Nanobody substitutions at a backbone-rich site

How does a binder grip a surface where much of what is on offer is backbone? This site on Late endosomal/lysosomal adaptor and MAPK and MTOR activator 5, from Mucorales, consists largely of loops, with glycines and alanines set among charged and hydrophobic side chains. The binder is a nanobody. All structures and outcomes here are computed predictions, untested by experiment.

Target sequence: METELNTTLDNIAGKDGVKGVLIADTAGLCLGSRGIASPESAPFITSVASASRSLQQEPSETDPTITIDYGNSKVIIRNHTGFALAVYF

Starting nanobody: DVQLVESGGGLVQPGGSLRLSCAASGFTSSISFMSWFRQAPGKEREFIGAIYWKDGDTEYAVSEKGRFTISRDNSKNTLYLQMNSLRPEDTAVYYCAALLRSGGIFYSDDYDYWGQGTLVTVSS

Structure prediction before any mutation:
């Protein structure tokens, strides 16, 4: 888990244009981060990911991808089984 | 292997300005962020700010808003720190650092390469 998690974080952080990566569990705990992503953001990432599932009209739909665009930067948040992934651009 | 060399430090009067340079050489293609830190006597290294090396986007420590500007020159692989309105409490050794793909920008222990530092003294 930890070695696989670090490999995943490093691979995503190495992609062109990625400035930060954060993985948060369902309780809002930071499981790991890279770049400009602050571990203190984990509870907020978890809350946004959880809230997005609550907006789904059809339970059979795939979990949403959330994009928060600040103009000069953006954060993309995706739900996974057991955690949320945030990628900062 | 990355080599970092700071320059531009010196003695400056309060209210003055100074521009520090950090020349990077070696395998710079693996650098994700370049950053400035400083260390005053008896204190821990303090994060000033970072620049994303590929596009030049900057992130600053909250405490350094407005007086310090980080920039780069792509053609020379050089990082700059412009310091304005200097105060005696800005006296410190200033360090340039490079972060590869592992770690966060805020923590000195996460940085992979460091320069030797350049001393800035702000004194009347």
């Amino acid at each position: 888990m930890e070695t696989e998690l670090n490999t995943t974080l490093d691979n995503i952080a190495g992609k062109d244009g990625v400035k930060g990566v954060l993985i948060a569990d369902t309780a809002g705990l930071c499981l790991g981060s890279r770049g400009i992503a602050s571990p203190e953001s984990a509870p907020f990432i978890t809350s946004v990911a959880s809230a997005s599932r609550s907006l789904q009209q059809e339970p059979s739909e795939t979990d949403p991808t959330i994009t928060i665009d600040y103009g000069n930067s953006k954060v993309i948040i995706r739900n996974h089984t057991g955690f949320a992934l945030a990628v900062y651009f | 292997d990355v080599q970092l060399v700071e320059s531009g430090g010196g003695l400056v009067q309060p209210g003055g300005s100074l521009r520090l340079s950090c020349a990077a050489s070696g395998f710079t293609s693996s650098i994700s962020f370049m950053s400035w830190f400083r260390q005053a006597p008896g204190k821990e290294r303090e994060f000033i700010g970072a620049i994303y090396w590929k596009d030049g986007d900057t992130e600053y420590a909250v405490s350094e808003k407005g007086r310090f500007t980080i920039s780069r020159d792509n053609s020379k692989n050089t990082l700059y720190l412009q310091m304005n309105s200097l105060r005696p409490e800005d006296t410190a050794v200033y360090y340039c650092a490079a972060l590869l793909r592992s770690g966060g920008i805020f923590y000195s222990d996460d940085y992979d390469y460091w320069g030797q530092g350049t001393l800035v003294t702000v004194s009347s």

Residues are numbered sequentially along each chain, not by an antibody scheme. Every substitution is made in the nanobody, and each variant is built on and compared with the incumbent, the best design so far.

1. Problem: What does S102D in CDR3 do to the starting design? Solution: It is predicted to impair binding. Ser102 hydrogen-bonds to target Asp10, whereas the variant cannot be placed reliably. Setting one carboxylate beside another probably replaces a useful bond with repulsion. The starting design remains the incumbent.

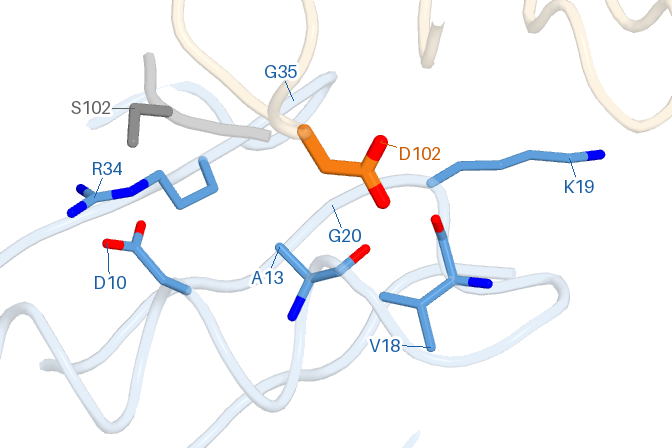
S102D, overlaid on the earlier pose near target Asp10 and Arg34, with the old side chain gray, the new one orange and target residues blue. Dashes in these pictures mark polar contacts in a single prediction; the text counts only contacts that most of the models share.

2. Problem: How does Y52F/I105V, spanning CDR2 and CDR3, fare? Solution: The pair is predicted to be tolerated, with no clear gain, and is not kept. Phe52 lies against target Lys19 as tyrosine does. Val105 retains the backbone hydrogen bond and packing with target Gly35 but no longer reaches Ile36. Preserving an aromatic ring and a branched hydrophobic side chain seems sufficient here.

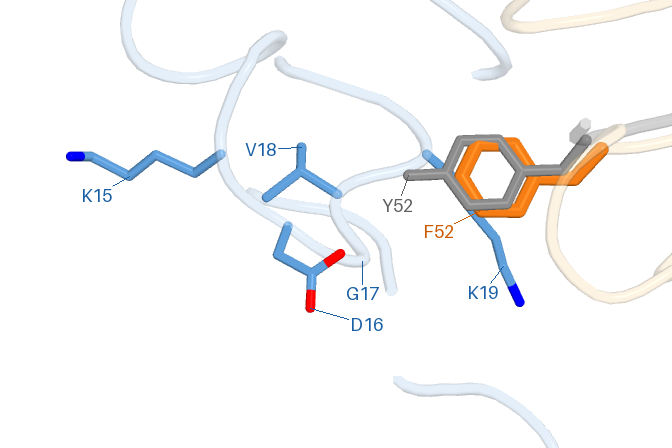
Y52F beside target residues Lys15 to Lys19.

3. Problem: What follows from R101G/F106I, both in CDR3? Solution: Predicted binding is weaker. In the incumbent, Arg101 rests on target Gly14 and Phe106 on target Ile36; the variant has no dependable pose. Lost packing or a more flexible loop could be responsible, but the two substitutions cannot be judged separately.

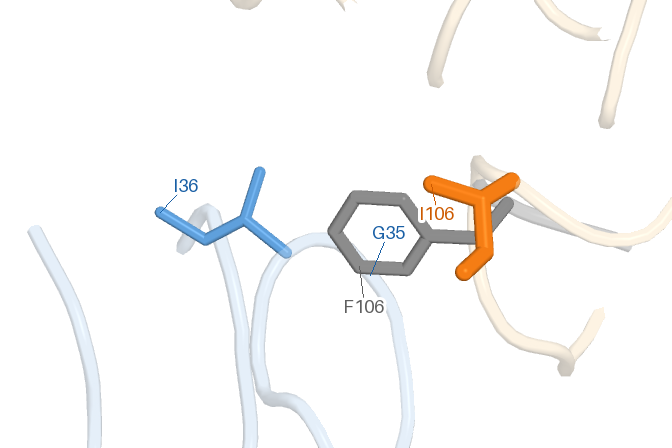
F106I, superimposed on the earlier pose, with target Gly35 and Ile36.

4. Problem: What is the effect of D57Y in CDR2? Solution: It is predicted to improve binding and is carried forward. Asp57 forms a salt bridge with target Lys19, while Tyr57 packs against both that lysine and target Ser73. Since binder Asp55 already pairs with the lysine's charge, a ring that covers more surface may be worth more than another acid.

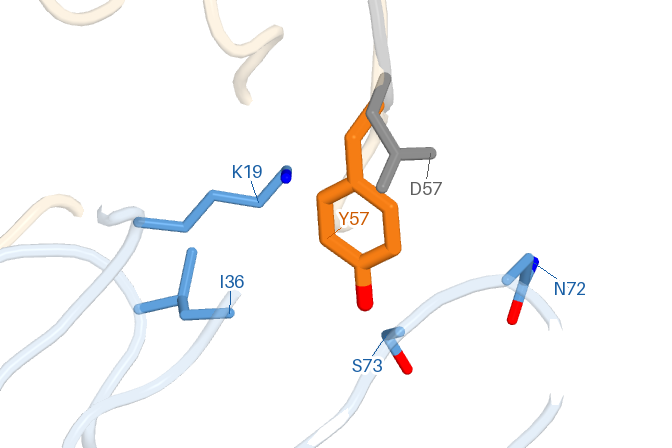
D57Y among target Lys19, Ile36, Asn72 and Ser73.

5. Problem: How does Y52I in CDR2 compare with the incumbent? Solution: It underperforms in silico. Tyr52 lies against target Lys19, and with isoleucine no convincing complex emerges. Given that phenylalanine is tolerated in variant 2, a flat ring probably suits the lysine better than a branched aliphatic group does.

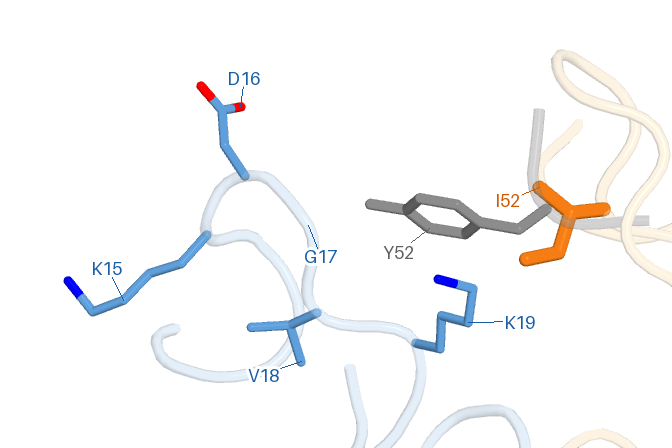
Y52I next to target Asp16, Gly17 and Lys19.

6. Problem: What happens with G103Y in CDR3? Solution: It is expected to hurt badly. Gly103 makes a backbone-to-backbone hydrogen bond with target Gly35, and the variant yields no trustworthy pose. Such a close approach of main chains likely leaves little room for a ring, or needs a conformation that glycine adopts most easily.

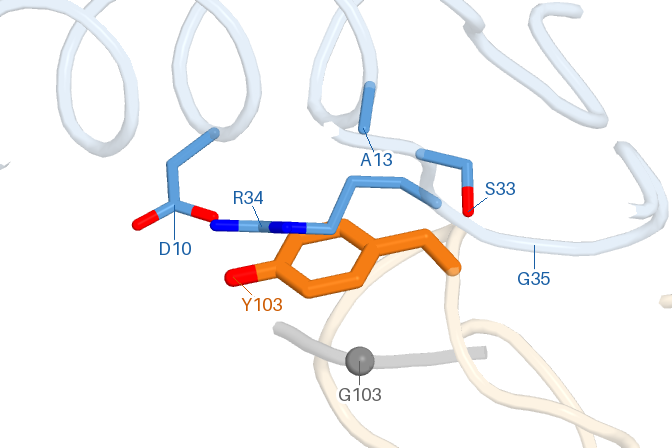
G103Y, laid onto the earlier pose, near target Ser33, Arg34 and Gly35.

7. Problem: How does the design respond to R101I in CDR3? Solution: Predicted binding is stronger, and this variant becomes the incumbent. Arg101 has no persistent target contact by this stage, whereas Ile101 packs against Asp10 and Ala13 on a target helix. A compact hydrophobic group apparently settles there more readily than a long, charged one.

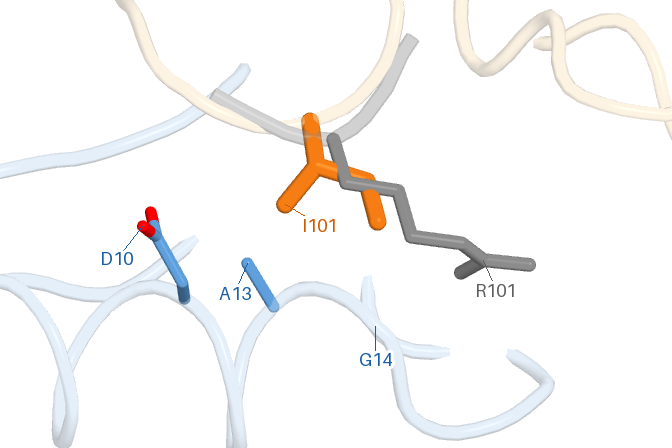
R101I beside target Asp10, Ala13 and Gly14.

8. Problem: What does S32K/I101P, in CDR1 and CDR3, do? Solution: The pair outperforms the incumbent in silico, and both substitutions are kept. Ser32 has no stable partner on the target, but Lys32 hydrogen-bonds to the backbone of target Ala13, Lys15 and Val18, whose carbonyl oxygens should suit an ammonium group. Packing at binder position 101 shifts from target Asp10 and Ala13 to Ala13 and Gly14. Elsewhere, binder Lys54 gains packing with target Asp16, and binder Ser102 loses its bond to target Asp10. Neither substitution can take sole credit.

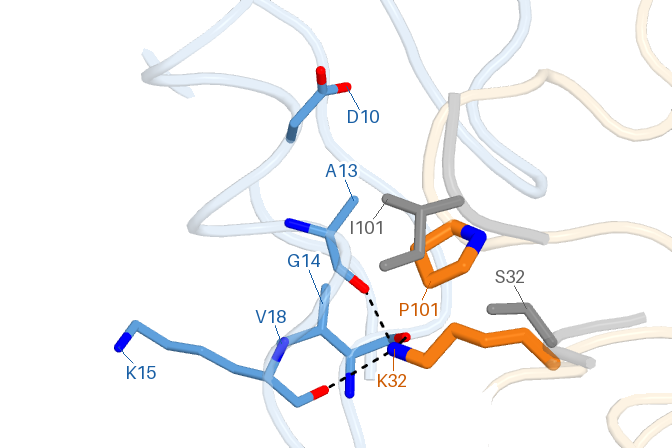
S32K/I101P with target Asp10, Ala13, Gly14, Lys15 and Val18.

9. Problem: What comes of P101R, which restores the starting residue? Solution: It is predicted to be damaging, so proline stays. Arginine gives up the packing on target Ala13 and Gly14 without finding a lasting partner. Binder Lys32 loses its bonds to target Lys15 and Val18, and binder Tyr52 its bond to the backbone of target Gly17. Binder Glu59 now touches target Ile36 and binder Ser102 regains target Asp10, evidently without compensating. Proline may therefore help seat the neighboring loops.

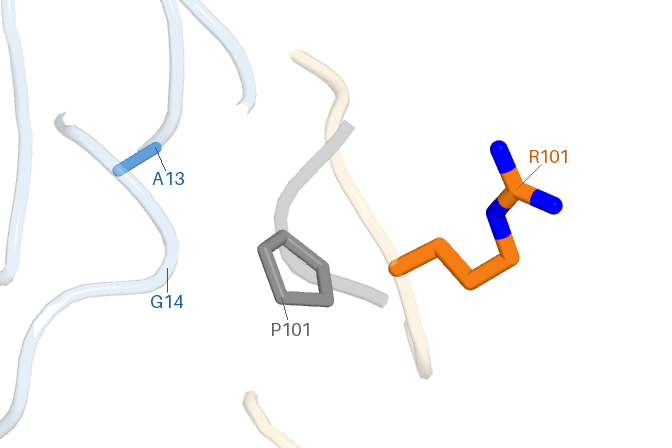
P101R near target Ala13 and Gly14.

10. Problem: How does I105S in CDR3 fare? Solution: Predicted binding is much weaker. Ile105 bonds to target Gly35 through its backbone and packs against Gly35 and Ile36. Ser105 instead hydrogen-bonds to target Ser33 and the backbone of Ala37. The loop rearranges: binder Gly104 takes over from Gly103 in bonding to target Gly35, and binder Ser102 lets go of target Arg34. Hydrophobic bulk, which valine also supplies, probably holds CDR3 in register.

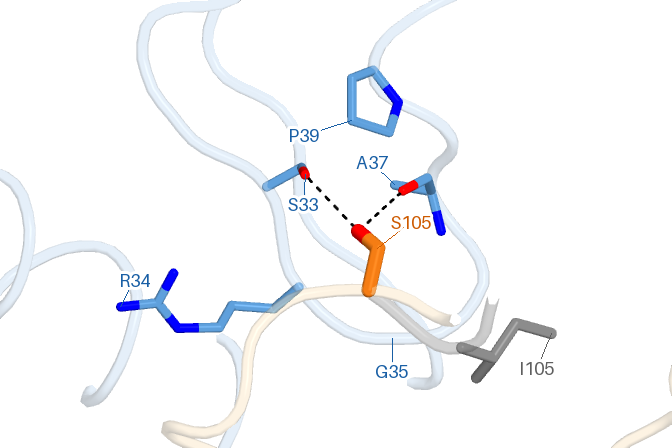
I105S, with the old binder laid onto the new pose, near target Ser33, Gly35 and Ala37.

11. Problem: What is the effect of Y52R in CDR2? Solution: It is predicted to impair binding severely. The incumbent's Tyr52 packs against target Gly17 and Lys19 and hydrogen-bonds to the Gly17 backbone. The arginine variant has no credible placement, plausibly because it removes the ring and brings positive charge next to the lysine.

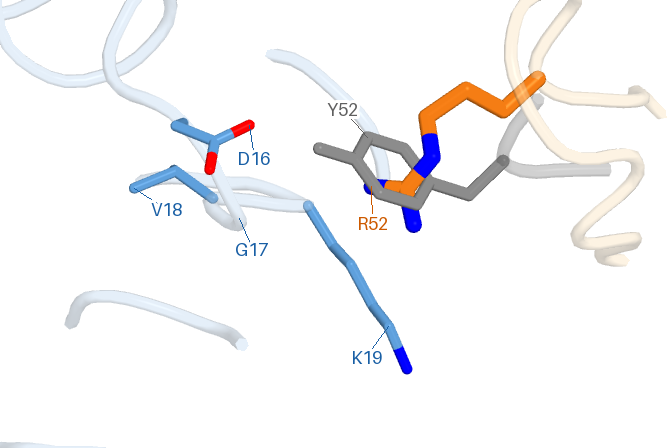
Y52R beside target residues Asp16 to Lys19.

12. Problem: What follows from D55N in CDR2? Solution: It is expected to hurt greatly. Asp55 forms a salt bridge with target Lys19, and with asparagine the binding mode becomes uncertain. The two side chains are nearly the same size, which points to the negative charge as the important feature.

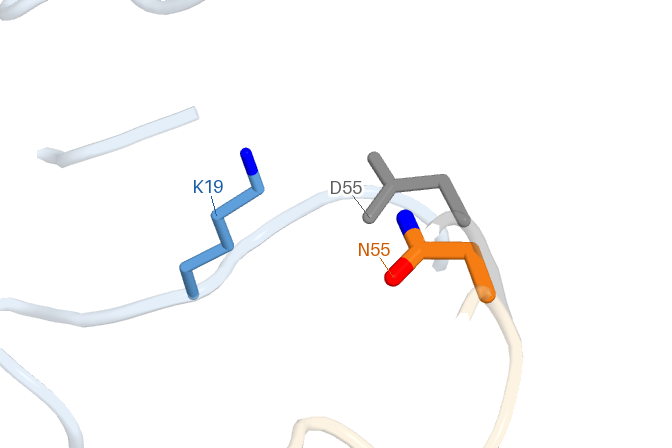
D55N with target Lys19.

13. Problem: How does Y52I/S102H, in CDR2 and CDR3, compare? Solution: It underperforms by a wide margin in silico. His102 keeps serine's backbone hydrogen bond with target Arg34. Ile52 still touches target Lys19 but loses both the packing and the bond with Gly17. Binder Lys32, Phe33 and Lys54 also lose contacts with target Lys15, Lys19 and Asp16, respectively. Variant 5 makes Y52I a suspect, although histidine may contribute.

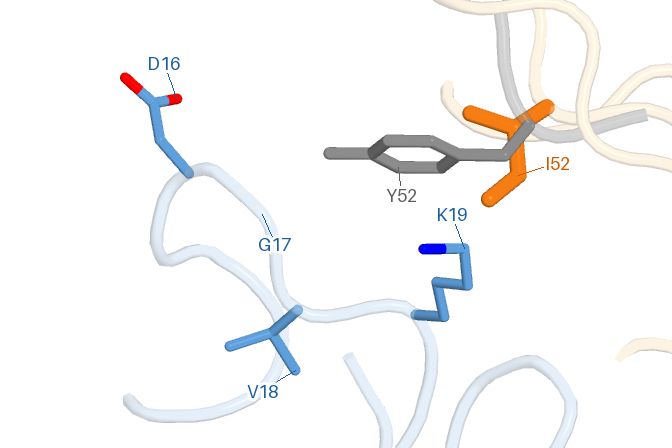
Y52I near target Asp16, Gly17, Val18 and Lys19.

14. Problem: What happens with F33P in CDR1? Solution: It is predicted to be highly damaging. Phe33 spans target Lys19 and Ile36, linking the two sides of the site, and the variant finds no reliable fit. Proline removes both the aromatic surface and a backbone NH, so packing and local structure may both suffer.

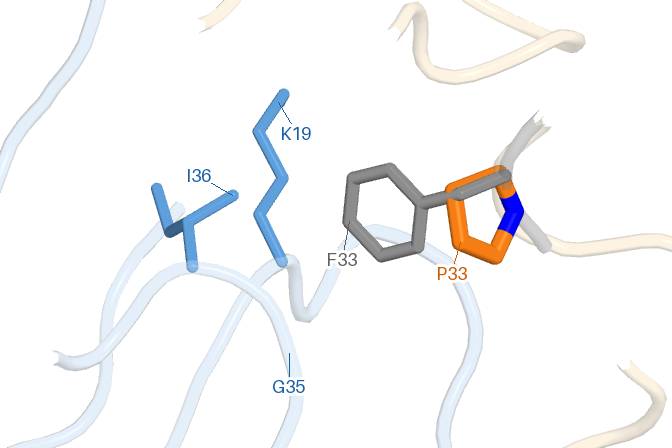
F33P, overlaid on the earlier pose, with target Lys19, Gly35 and Ile36.

15. Problem: What does Y52W in CDR2 do? Solution: Predicted binding is far weaker. Trp52 packs against target Gly17, Val18 and Lys19 but lacks tyrosine's hydrogen bond to Gly17. Binder Lys32, Lys54 and Tyr57 lose contacts with target Lys15, Asp16 and Ser73, respectively. Because phenylalanine, which has no hydroxyl, is tolerated in an earlier background, excess bulk seems a likelier cause than the missing bond.

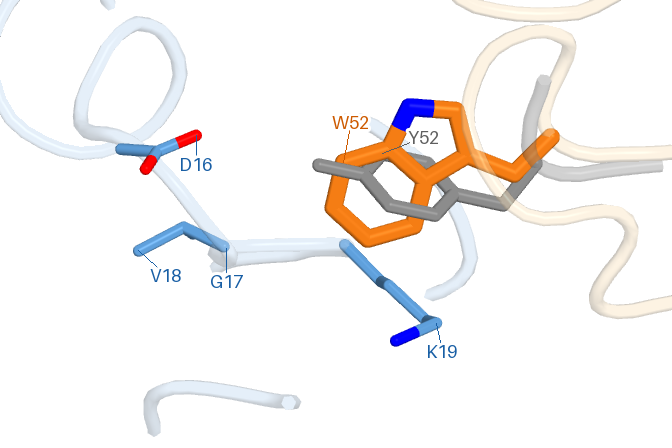
Y52W alongside target Gly17, Val18 and Lys19.

16. Problem: How does the design respond to K32L in CDR1? Solution: The substitution is predicted to impair binding sharply. Lys32 donates hydrogen bonds to the backbone of target Ala13, Lys15 and Val18, while the leucine variant has no well-defined pose. A hydrocarbon side chain would presumably leave those carbonyls without a partner.

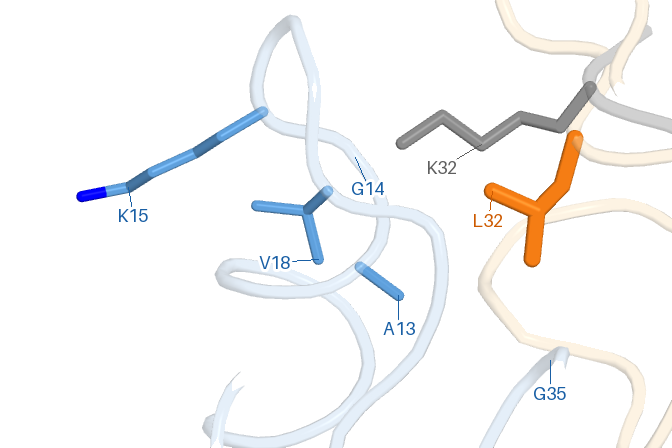
K32L among target Ala13, Gly14, Lys15 and Val18.

17. Problem: What comes of K32E/Y107I, in CDR1 and CDR3? Solution: The pair is expected to hurt severely. In the incumbent, Lys32 bonds to the target's backbone and Tyr107 rests against target Pro39; the variant cannot be positioned with confidence. Glutamate probably repels the carbonyl oxygens that lysine engages, but the share due to Y107I is unknown.

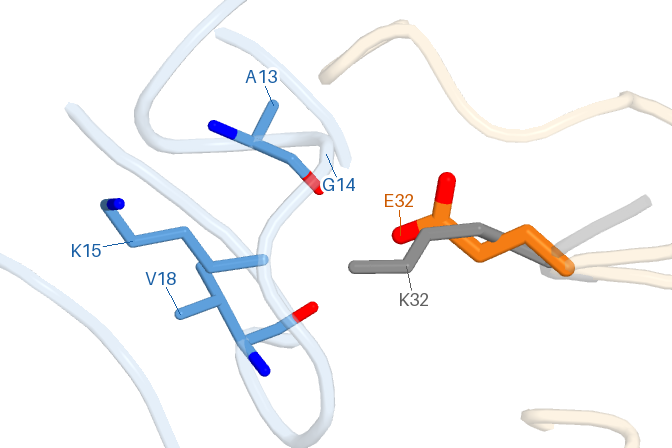
K32E, superimposed on the earlier pose, near target Ala13, Lys15 and Val18.

The best design overall is variant 8, which carries S32K/D57Y/R101P relative to the start. It far outperforms the starting nanobody in silico, and its interface is predicted with moderate confidence.

Final nanobody: DVQLVESGGGLVQPGGSLRLSCAASGFTSSIKFMSWFRQAPGKEREFIGAIYWKDGYTEYAVSEKGRFTISRDNSKNTLYLQMNSLRPEDTAVYYCAALLPSGGIFYSDDYDYWGQGTLVTVSS

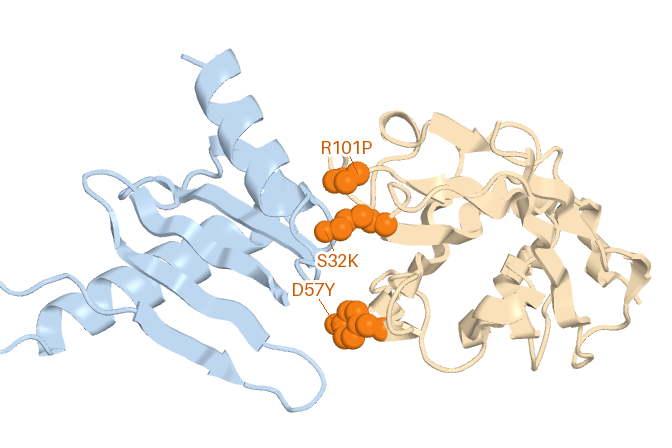
The final complex, with the target pale blue, the binder pale orange and the side chains that differ from the start as orange spheres.

What does this target want from a binder? Around target Lys19, the predictions favor a negative charge at binder position 55 and aromatic rings at 33, 52 and 57. Position 52 prefers a ring the size of tyrosine or phenylalanine. Nearby, they favor lysine at binder position 32 for the carbonyls of target Ala13, Lys15 and Val18, and a compact nonpolar residue such as proline at 101 against the target helix. Binder Lys54 pairs with target Asp16, though no variant tests it.

Along target Gly35 and Ile36, the predictions favor close backbone pairing, with glycine at binder position 103 and a branched hydrophobic residue at 105. Binder Phe106 and Tyr107 add packing against target Ile36, Ser38 and Pro39, but neither is tested alone.

In the binder, the predictions argue against leucine or an acid at 32, proline at 33, isoleucine, arginine or tryptophan at 52, loss of the charge at 55, arginine at 101, aspartate at 102, a bulky residue at 103 and a small polar one at 105.